# Shaping a minibinder against a Nostoc repeat protein

The site on this target, a tetratricopeptide repeat protein from Nostoc, poses a chemical problem: a largely hydrophobic helical surface lies beside basic side chains. An 88-residue minibinder must cover the first while accommodating the second. All structures and binding effects here are predictions from computer models, not measurements.

Target: MKIGAIIQIWYGASAIYDTALKFAPNDLKTLKRKGFALEKLSELQLSQQQYTEAIKALKQAIAYDSAFSRYHSDAIDISYHGMIIERLAELYLTNKQYTEAFATYQQALATYETAIQLAPVDFCNHGIKAGH

Starting binder: MSELERILEALENGDADEEEVLKEILEFLKENGNDEAVEKFKKAYEEKDAEEVIKIIMDLAKNPDSSEQAEMYLVMLDFIIAYFLPDQ

Mutations are in the binder, and the residues they contact are the target's. Each trial modifies the incumbent, the best design so far, which stays unless beaten.

## Trial 1

Problem: Glutamate 12 in helix 1 forms salt bridges with target Lys29 and Arg33, alanine 61 makes a backbone hydrogen bond with Thr19, and glutamine 88 grazes Lys40. Do glutamate 12 to phenylalanine, alanine 61 to valine and glutamine 88 to serine improve complementarity?

Solution: No, predicted binding worsens. Binder Phe12 rests against target Lys32 and Arg33, but the salt bridges and hydrogen bond disappear, which may explain the decline.

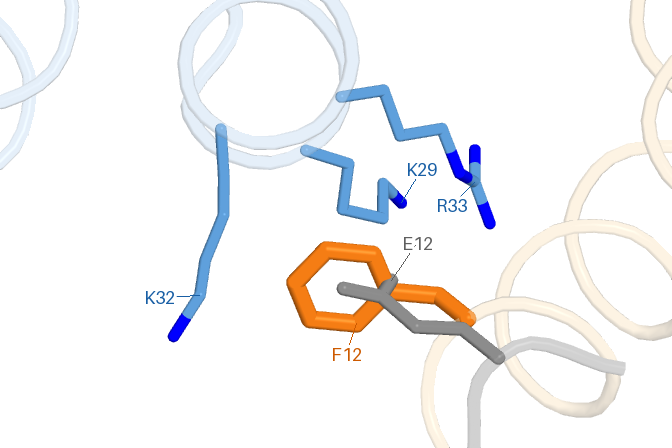
Glutamate 12 to phenylalanine near target Lys29, Lys32 and Arg33, with the old binder overlaid on the new pose (old side chain gray, new orange, target blue). These views use one predicted model apiece and draw its polar contacts as dashes; the text goes by what most predictions agree on, which may be fewer bonds.

## Trial 2

Problem: Serine 67 in helix 5 touches target Phe23, while loop leucine 85 covers Met1, Ile6, Ile9 and Trp10. How do serine 67 to glycine and leucine 85 to phenylalanine rate for binding?

Solution: Very harmful, most likely, and no reliable pose emerges. Glycine may loosen the helix, or the ring may fit poorly.

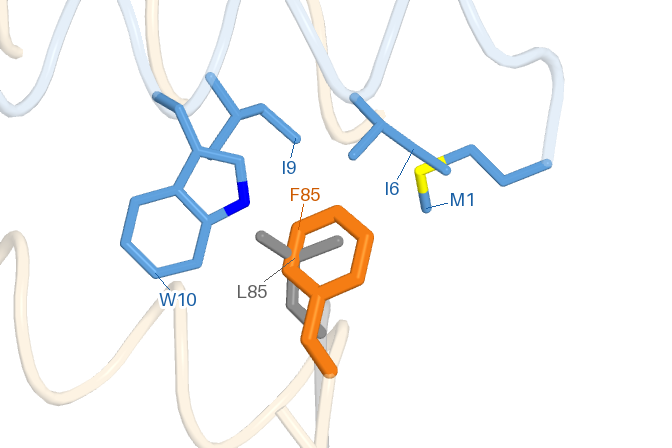
Leucine 85 to phenylalanine near target Met1, Ile6, Ile9 and Trp10.

## Trial 3

Problem: Methionine 58 in helix 4 lies against target Gly12, serine 66 brushes Phe23, and isoleucine 81 in helix 5 meets Trp10. Can a variant with methionine 58 to tyrosine, serine 66 to valine and isoleucine 81 to tyrosine out-bind the incumbent?

Solution: No, it is predicted to fall far short, with its placement uncertain. The tyrosines may crowd closely packed helices.

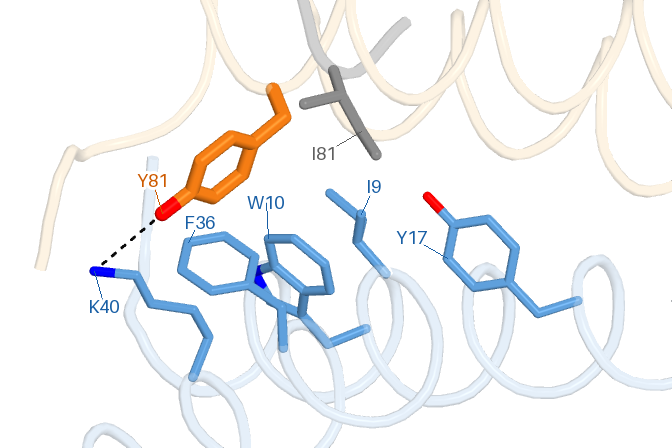
Isoleucine 81 to tyrosine near target Trp10, Tyr17 and Phe36.

## Trial 4

Problem: Isoleucine 54 in helix 4 contacts target Ile9 and Gly12. Does isoleucine 54 to methionine strengthen or weaken the complex?

Solution: It strengthens the modelled complex and is carried forward. Methionine keeps both contacts and reaches target Ile16, while binder Met58 gains Ala15 and Ile16. A flexible, unbranched chain probably follows this shallow surface better, even though the backbone hydrogen bond to target Thr19 is lost.

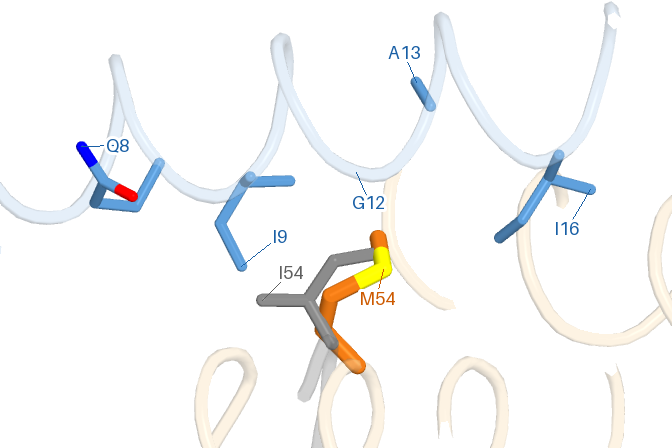
Isoleucine 54 to methionine near target Ile9, Gly12 and Ile16.

## Trial 5

Problem: Glutamate 12 pairs with target Arg33, leucine 74 in helix 5 covers Tyr17 and Ala20, and leucine 85 touches Met1, Ile9 and Trp10. Do glutamate 12 to glutamine, leucine 74 to alanine and leucine 85 to isoleucine favour binding or disfavour it?

Solution: They strongly disfavour predicted binding. The salt bridge vanishes, binder Ala74 misses target Ala20, and binder Ile85 trades Met1 and Trp10 for Ile6. Any of these could contribute.

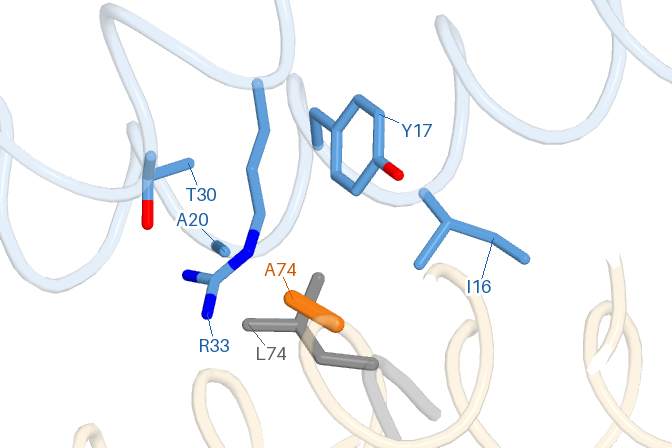
Leucine 74 to alanine near target Tyr17 and Ala20.

## Trial 6

Problem: Glutamate 3 has no stable target contact, and glutamate 12 pairs with Arg33. Do glutamate 3 to lysine and glutamate 12 to aspartate improve complementarity?

Solution: No, predicted binding is about unchanged, and neither is kept. The lysine finds no partner, and the shorter acid still bridges to target Arg33.

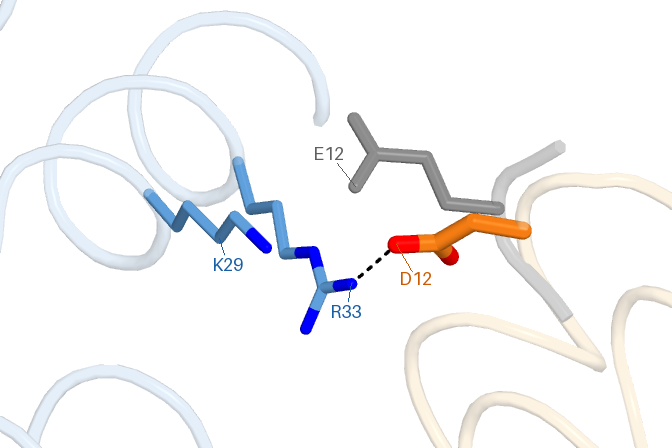
Glutamate 12 to aspartate near target Lys29 and Arg33.

## Trial 7

Problem: Leucine 8 grazes target Arg33, methionine 54 spans Ile9, Gly12 and Ile16, and serine 67 touches Phe23. How do leucine 8 to glutamine, methionine 54 to lysine and serine 67 to phenylalanine rate?

Solution: Very harmful to binding, most likely, with no dependable pose. Burying lysine's charge against a hydrophobic surface is one plausible cause.

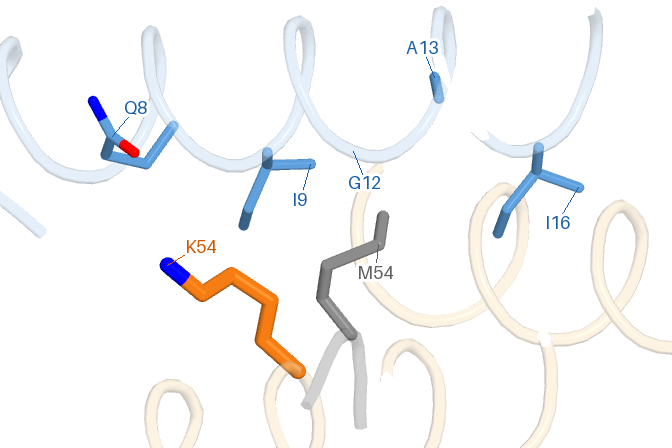
Methionine 54 to lysine near target Ile9, Gly12 and Ile16.

## Trial 8

Problem: Methionine 54 spans target Ile9, Gly12 and Ile16, loop proline 64 meets Thr19 and Phe23, and phenylalanine 84 skims Met1. Can methionine 54 to tyrosine, proline 64 to serine and phenylalanine 84 to proline together out-bind the incumbent?

Solution: No, the variant is predicted to fall far short and cannot be placed confidently. Added bulk, a looser loop or a proline disrupting helix 5 could each be responsible.

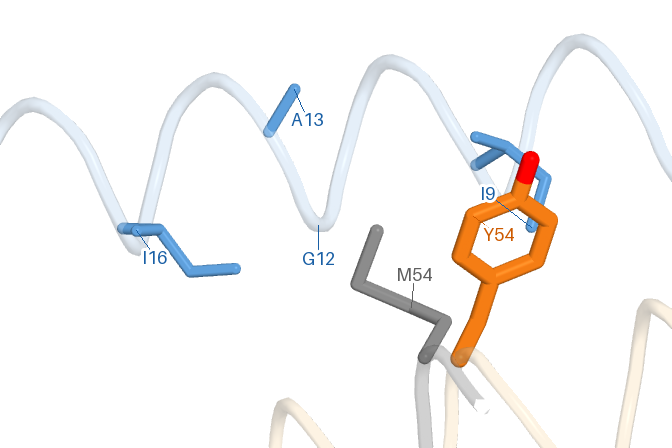
Methionine 54 to tyrosine, overlaid on the earlier pose, near target Ile9, Gly12 and Ile16.

## Trial 9

Problem: In helix 5, serine 67 and alanine 70 touch target Phe23, and isoleucine 81 touches Trp10. Do serine 67 to glutamine, alanine 70 to methionine and isoleucine 81 to leucine strengthen or weaken the complex?

Solution: They strengthen it in the prediction, and all three are kept. Binder Met70 reaches target Thr19 and Ala20, Leu81 retains target Trp10, and Gln67 only brushes target Phe23. Binder Asp78 gains a hydrogen bond to Tyr17. Fuller packing may help, but no mutation is isolated.

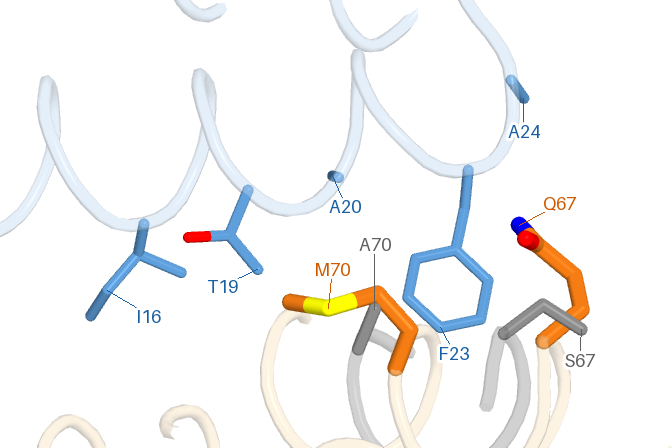
Alanine 70 to methionine and serine 67 to glutamine near target Thr19, Ala20 and Phe23.

## Trial 10

Problem: Glutamate 12 and aspartate 78 both pair with target Arg33, and the aspartate also hydrogen-bonds to Tyr17. Do glutamate 12 to aspartate and aspartate 78 to asparagine favour binding or disfavour it?

Solution: They favour predicted binding, and both are kept. Binder Asp12 holds its salt bridge, while Asn78 retains only the hydrogen bond. A neutral amide may be cheaper to bury than an acid. Trial 6 points toward the asparagine as the cause, without proving it.

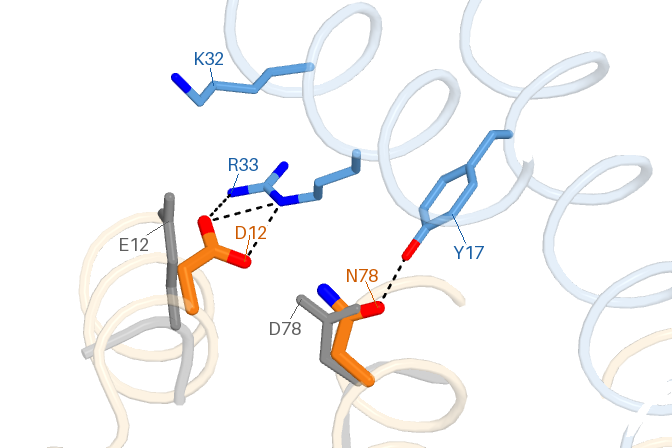
Aspartate 78 to asparagine and glutamate 12 to aspartate near target Tyr17 and Arg33.

## Trial 11

Problem: Methionine 70 covers target Thr19 and Ala20, and leucine 77 in helix 5 covers Ala13, Ile16 and Tyr17. Do methionine 70 to arginine and leucine 77 to isoleucine improve complementarity?

Solution: No, computed binding worsens. The arginine shifts to target Phe23 and the isoleucine keeps only Ala13, suggesting poorer central packing.

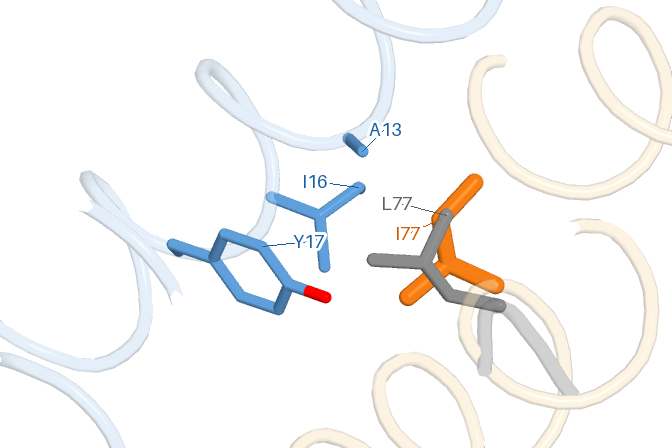
Leucine 77 to isoleucine near target Ala13, Ile16 and Tyr17.

## Trial 12

Problem: Alanine 50 in helix 4 touches target Ile9, proline 64 meets Thr19 and Phe23, and terminal glutamine 88 hydrogen-bonds to Trp10. How do alanine 50 to tyrosine, proline 64 to phenylalanine and glutamine 88 to valine rate?

Solution: Very harmful to binding, most likely. Both rings keep the old contacts, the tyrosine adds target Met1, and the valine moves to Leu44. However, binder Met54 loses Ile16 and binder Met70 loses Thr19, so peripheral bulk may disturb the centre.

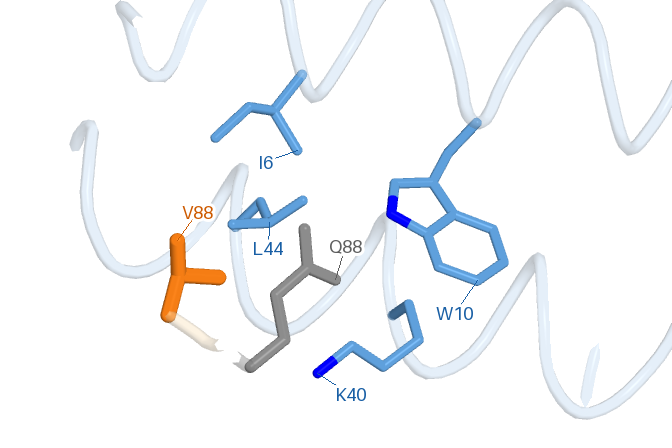
Glutamine 88 to valine near target Trp10 and Leu44.

## Trial 13

Problem: Leucine 74 covers target Tyr17 and Ala20, and glutamine 88 hydrogen-bonds to Trp10. Can leucine 74 to asparagine with glutamine 88 to aspartate out-bind the incumbent?

Solution: No, the prediction falls far short. The new asparagine only grazes target Tyr17 and Arg33, the aspartate has no lasting contact, and binder Asn78 loses its hydrogen bond. A polar side chain probably replaces leucine's packing poorly.

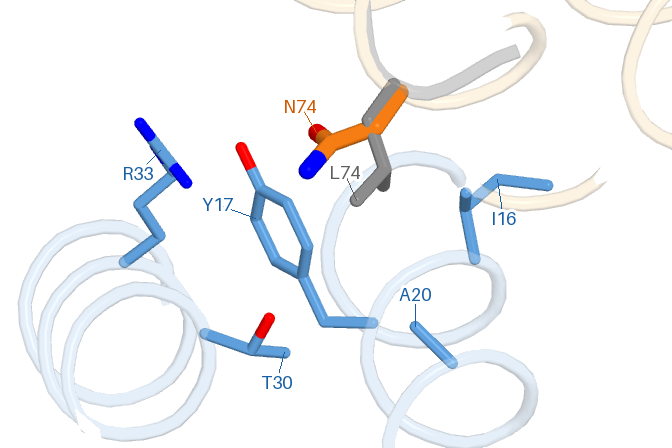
Leucine 74 to asparagine near target Tyr17, Ala20 and Arg33.

## Trial 14

Problem: Glutamine 88 hydrogen-bonds to target Trp10. Does glutamine 88 to methionine strengthen or weaken the complex?

Solution: It does neither in the model, so glutamine stays. Methionine lies against target Ile3, Ile6 and Leu44, perhaps an even trade for the hydrogen bond.

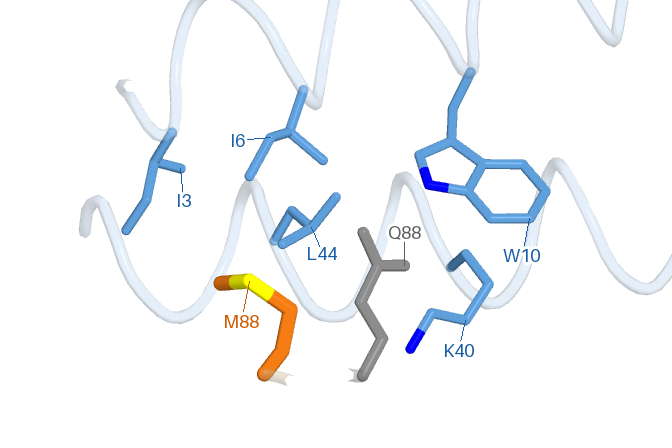
Glutamine 88 to methionine near target Ile3, Ile6, Trp10 and Leu44.

## Trial 15

Problem: Leucine 74 covers target Tyr17 and Ala20. Does leucine 74 to phenylalanine favour binding or disfavour it?

Solution: It strongly disfavours predicted binding, despite adding contacts with target Ile16, Thr30 and Arg33. Binder Asn78 switches its hydrogen bond from Tyr17 to Arg33, and binder Leu85 leaves Trp10. The ring may be too large for this space.

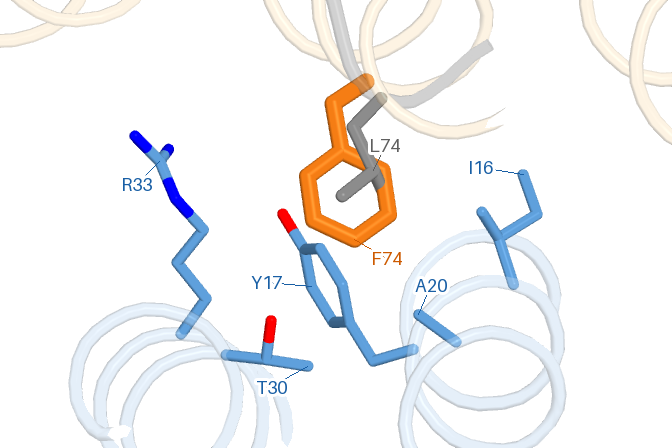
Leucine 74 to phenylalanine near target Ile16, Tyr17, Ala20, Thr30 and Arg33.

## Trial 16

Problem: Methionine 54 spans target Ile9, Gly12 and Ile16. Does methionine 54 to tyrosine, on its own, improve complementarity?

Solution: No, predicted binding worsens greatly. Tyrosine hydrogen-bonds to the backbone of target Gln8 but abandons Ile16. A rigid ring apparently fits this surface less well than methionine.

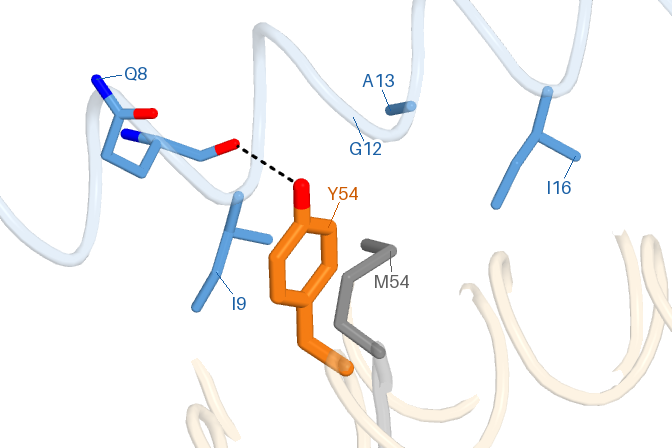
Methionine 54 to tyrosine near target Gln8, Ile9, Gly12 and Ile16.

## Trial 17

Problem: Leucine 8 brushes target Arg33, aspartate 12 pairs with it, and methionine 70 covers Thr19 and Ala20. How do leucine 8 to isoleucine, aspartate 12 to proline and methionine 70 to arginine rate?

Solution: Very harmful to binding, most likely, and the pose is unresolved. Proline removes the acid and may distort helix 1, while arginine brings charge to a packing position.

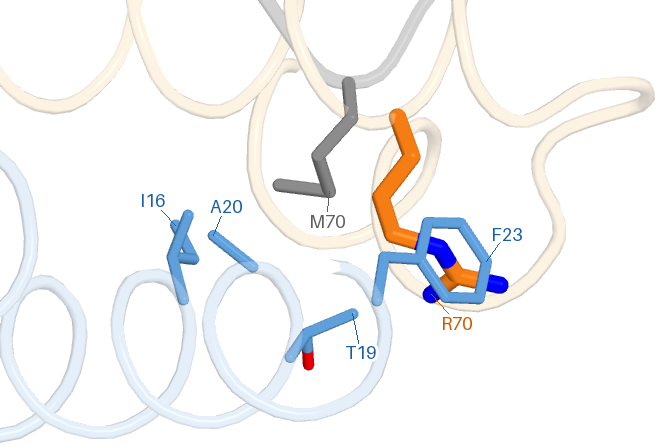
Methionine 70 to arginine, overlaid on the earlier pose, near target Thr19, Ala20 and Phe23.

## Trial 18

Problem: Aspartate 12 pairs with target Arg33, glutamate 51 skims Ala5 and Ile9, and leucine 81 meets Trp10. Can aspartate 12 to glutamate, glutamate 51 to glutamine and leucine 81 to arginine together out-bind the incumbent?

Solution: No, the variant is predicted to fall short. The salt bridge survives and the glutamine touches target Ile9. Binder Arg81 contacts target Trp10 and Phe36 and hydrogen-bonds to Tyr17, which binder Asn78 releases. Placing charge among aromatic rings may cost more than it gains.

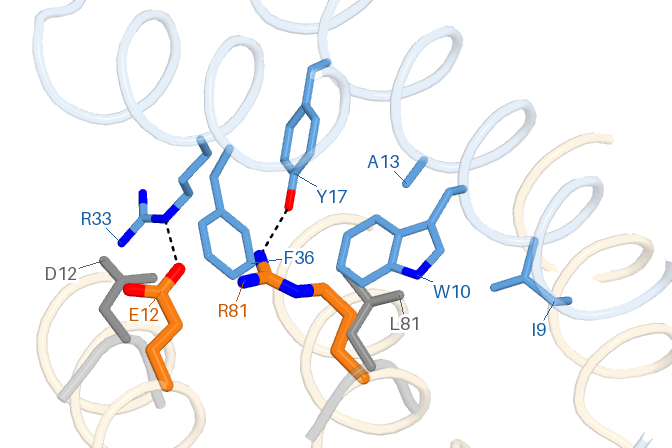
Leucine 81 to arginine and aspartate 12 to glutamate near target Trp10, Tyr17, Arg33 and Phe36.

## What the target wants

The best design comes from trial 10 and carries Asp12, Met54, Gln67, Met70, Asn78 and Leu81. Its modelled interface is confident, and its predicted binding far exceeds the starting binder's.

Final binder: MSELERILEALDNGDADEEEVLKEILEFLKENGNDEAVEKFKKAYEEKDAEEVMKIIMDLAKNPDSQEQMEMYLVMLNFILAYFLPDQ

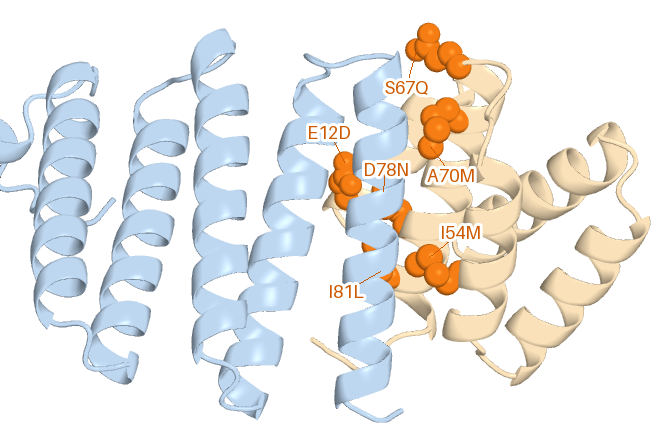
The final complex, with the target pale blue, the binder pale orange and changed side chains as orange spheres.

The predictions favour flexible or medium-sized hydrophobic side chains along the target's helix from Ile9 to Ala20: binder methionines at 54, 58 and 70, and leucines at 74, 77, 81 and 85. The evidence is clearest at 54 and 74, where single mutations were tested. Binder Pro64 covers target Phe23. At the polar edge, the favoured arrangement has binder acids at 9 and 12 facing target Lys29 and Arg33, and a neutral amide at 78 facing Tyr17. Binder position 88 accepts glutamine or methionine.

The predictions argue against aromatic rings at binder positions 54 and 74, even when they add contacts. Less certainly, because the mutations came in groups, they also discourage charge in the hydrophobic centre, small or polar residues at 74, and proline or glycine within helices.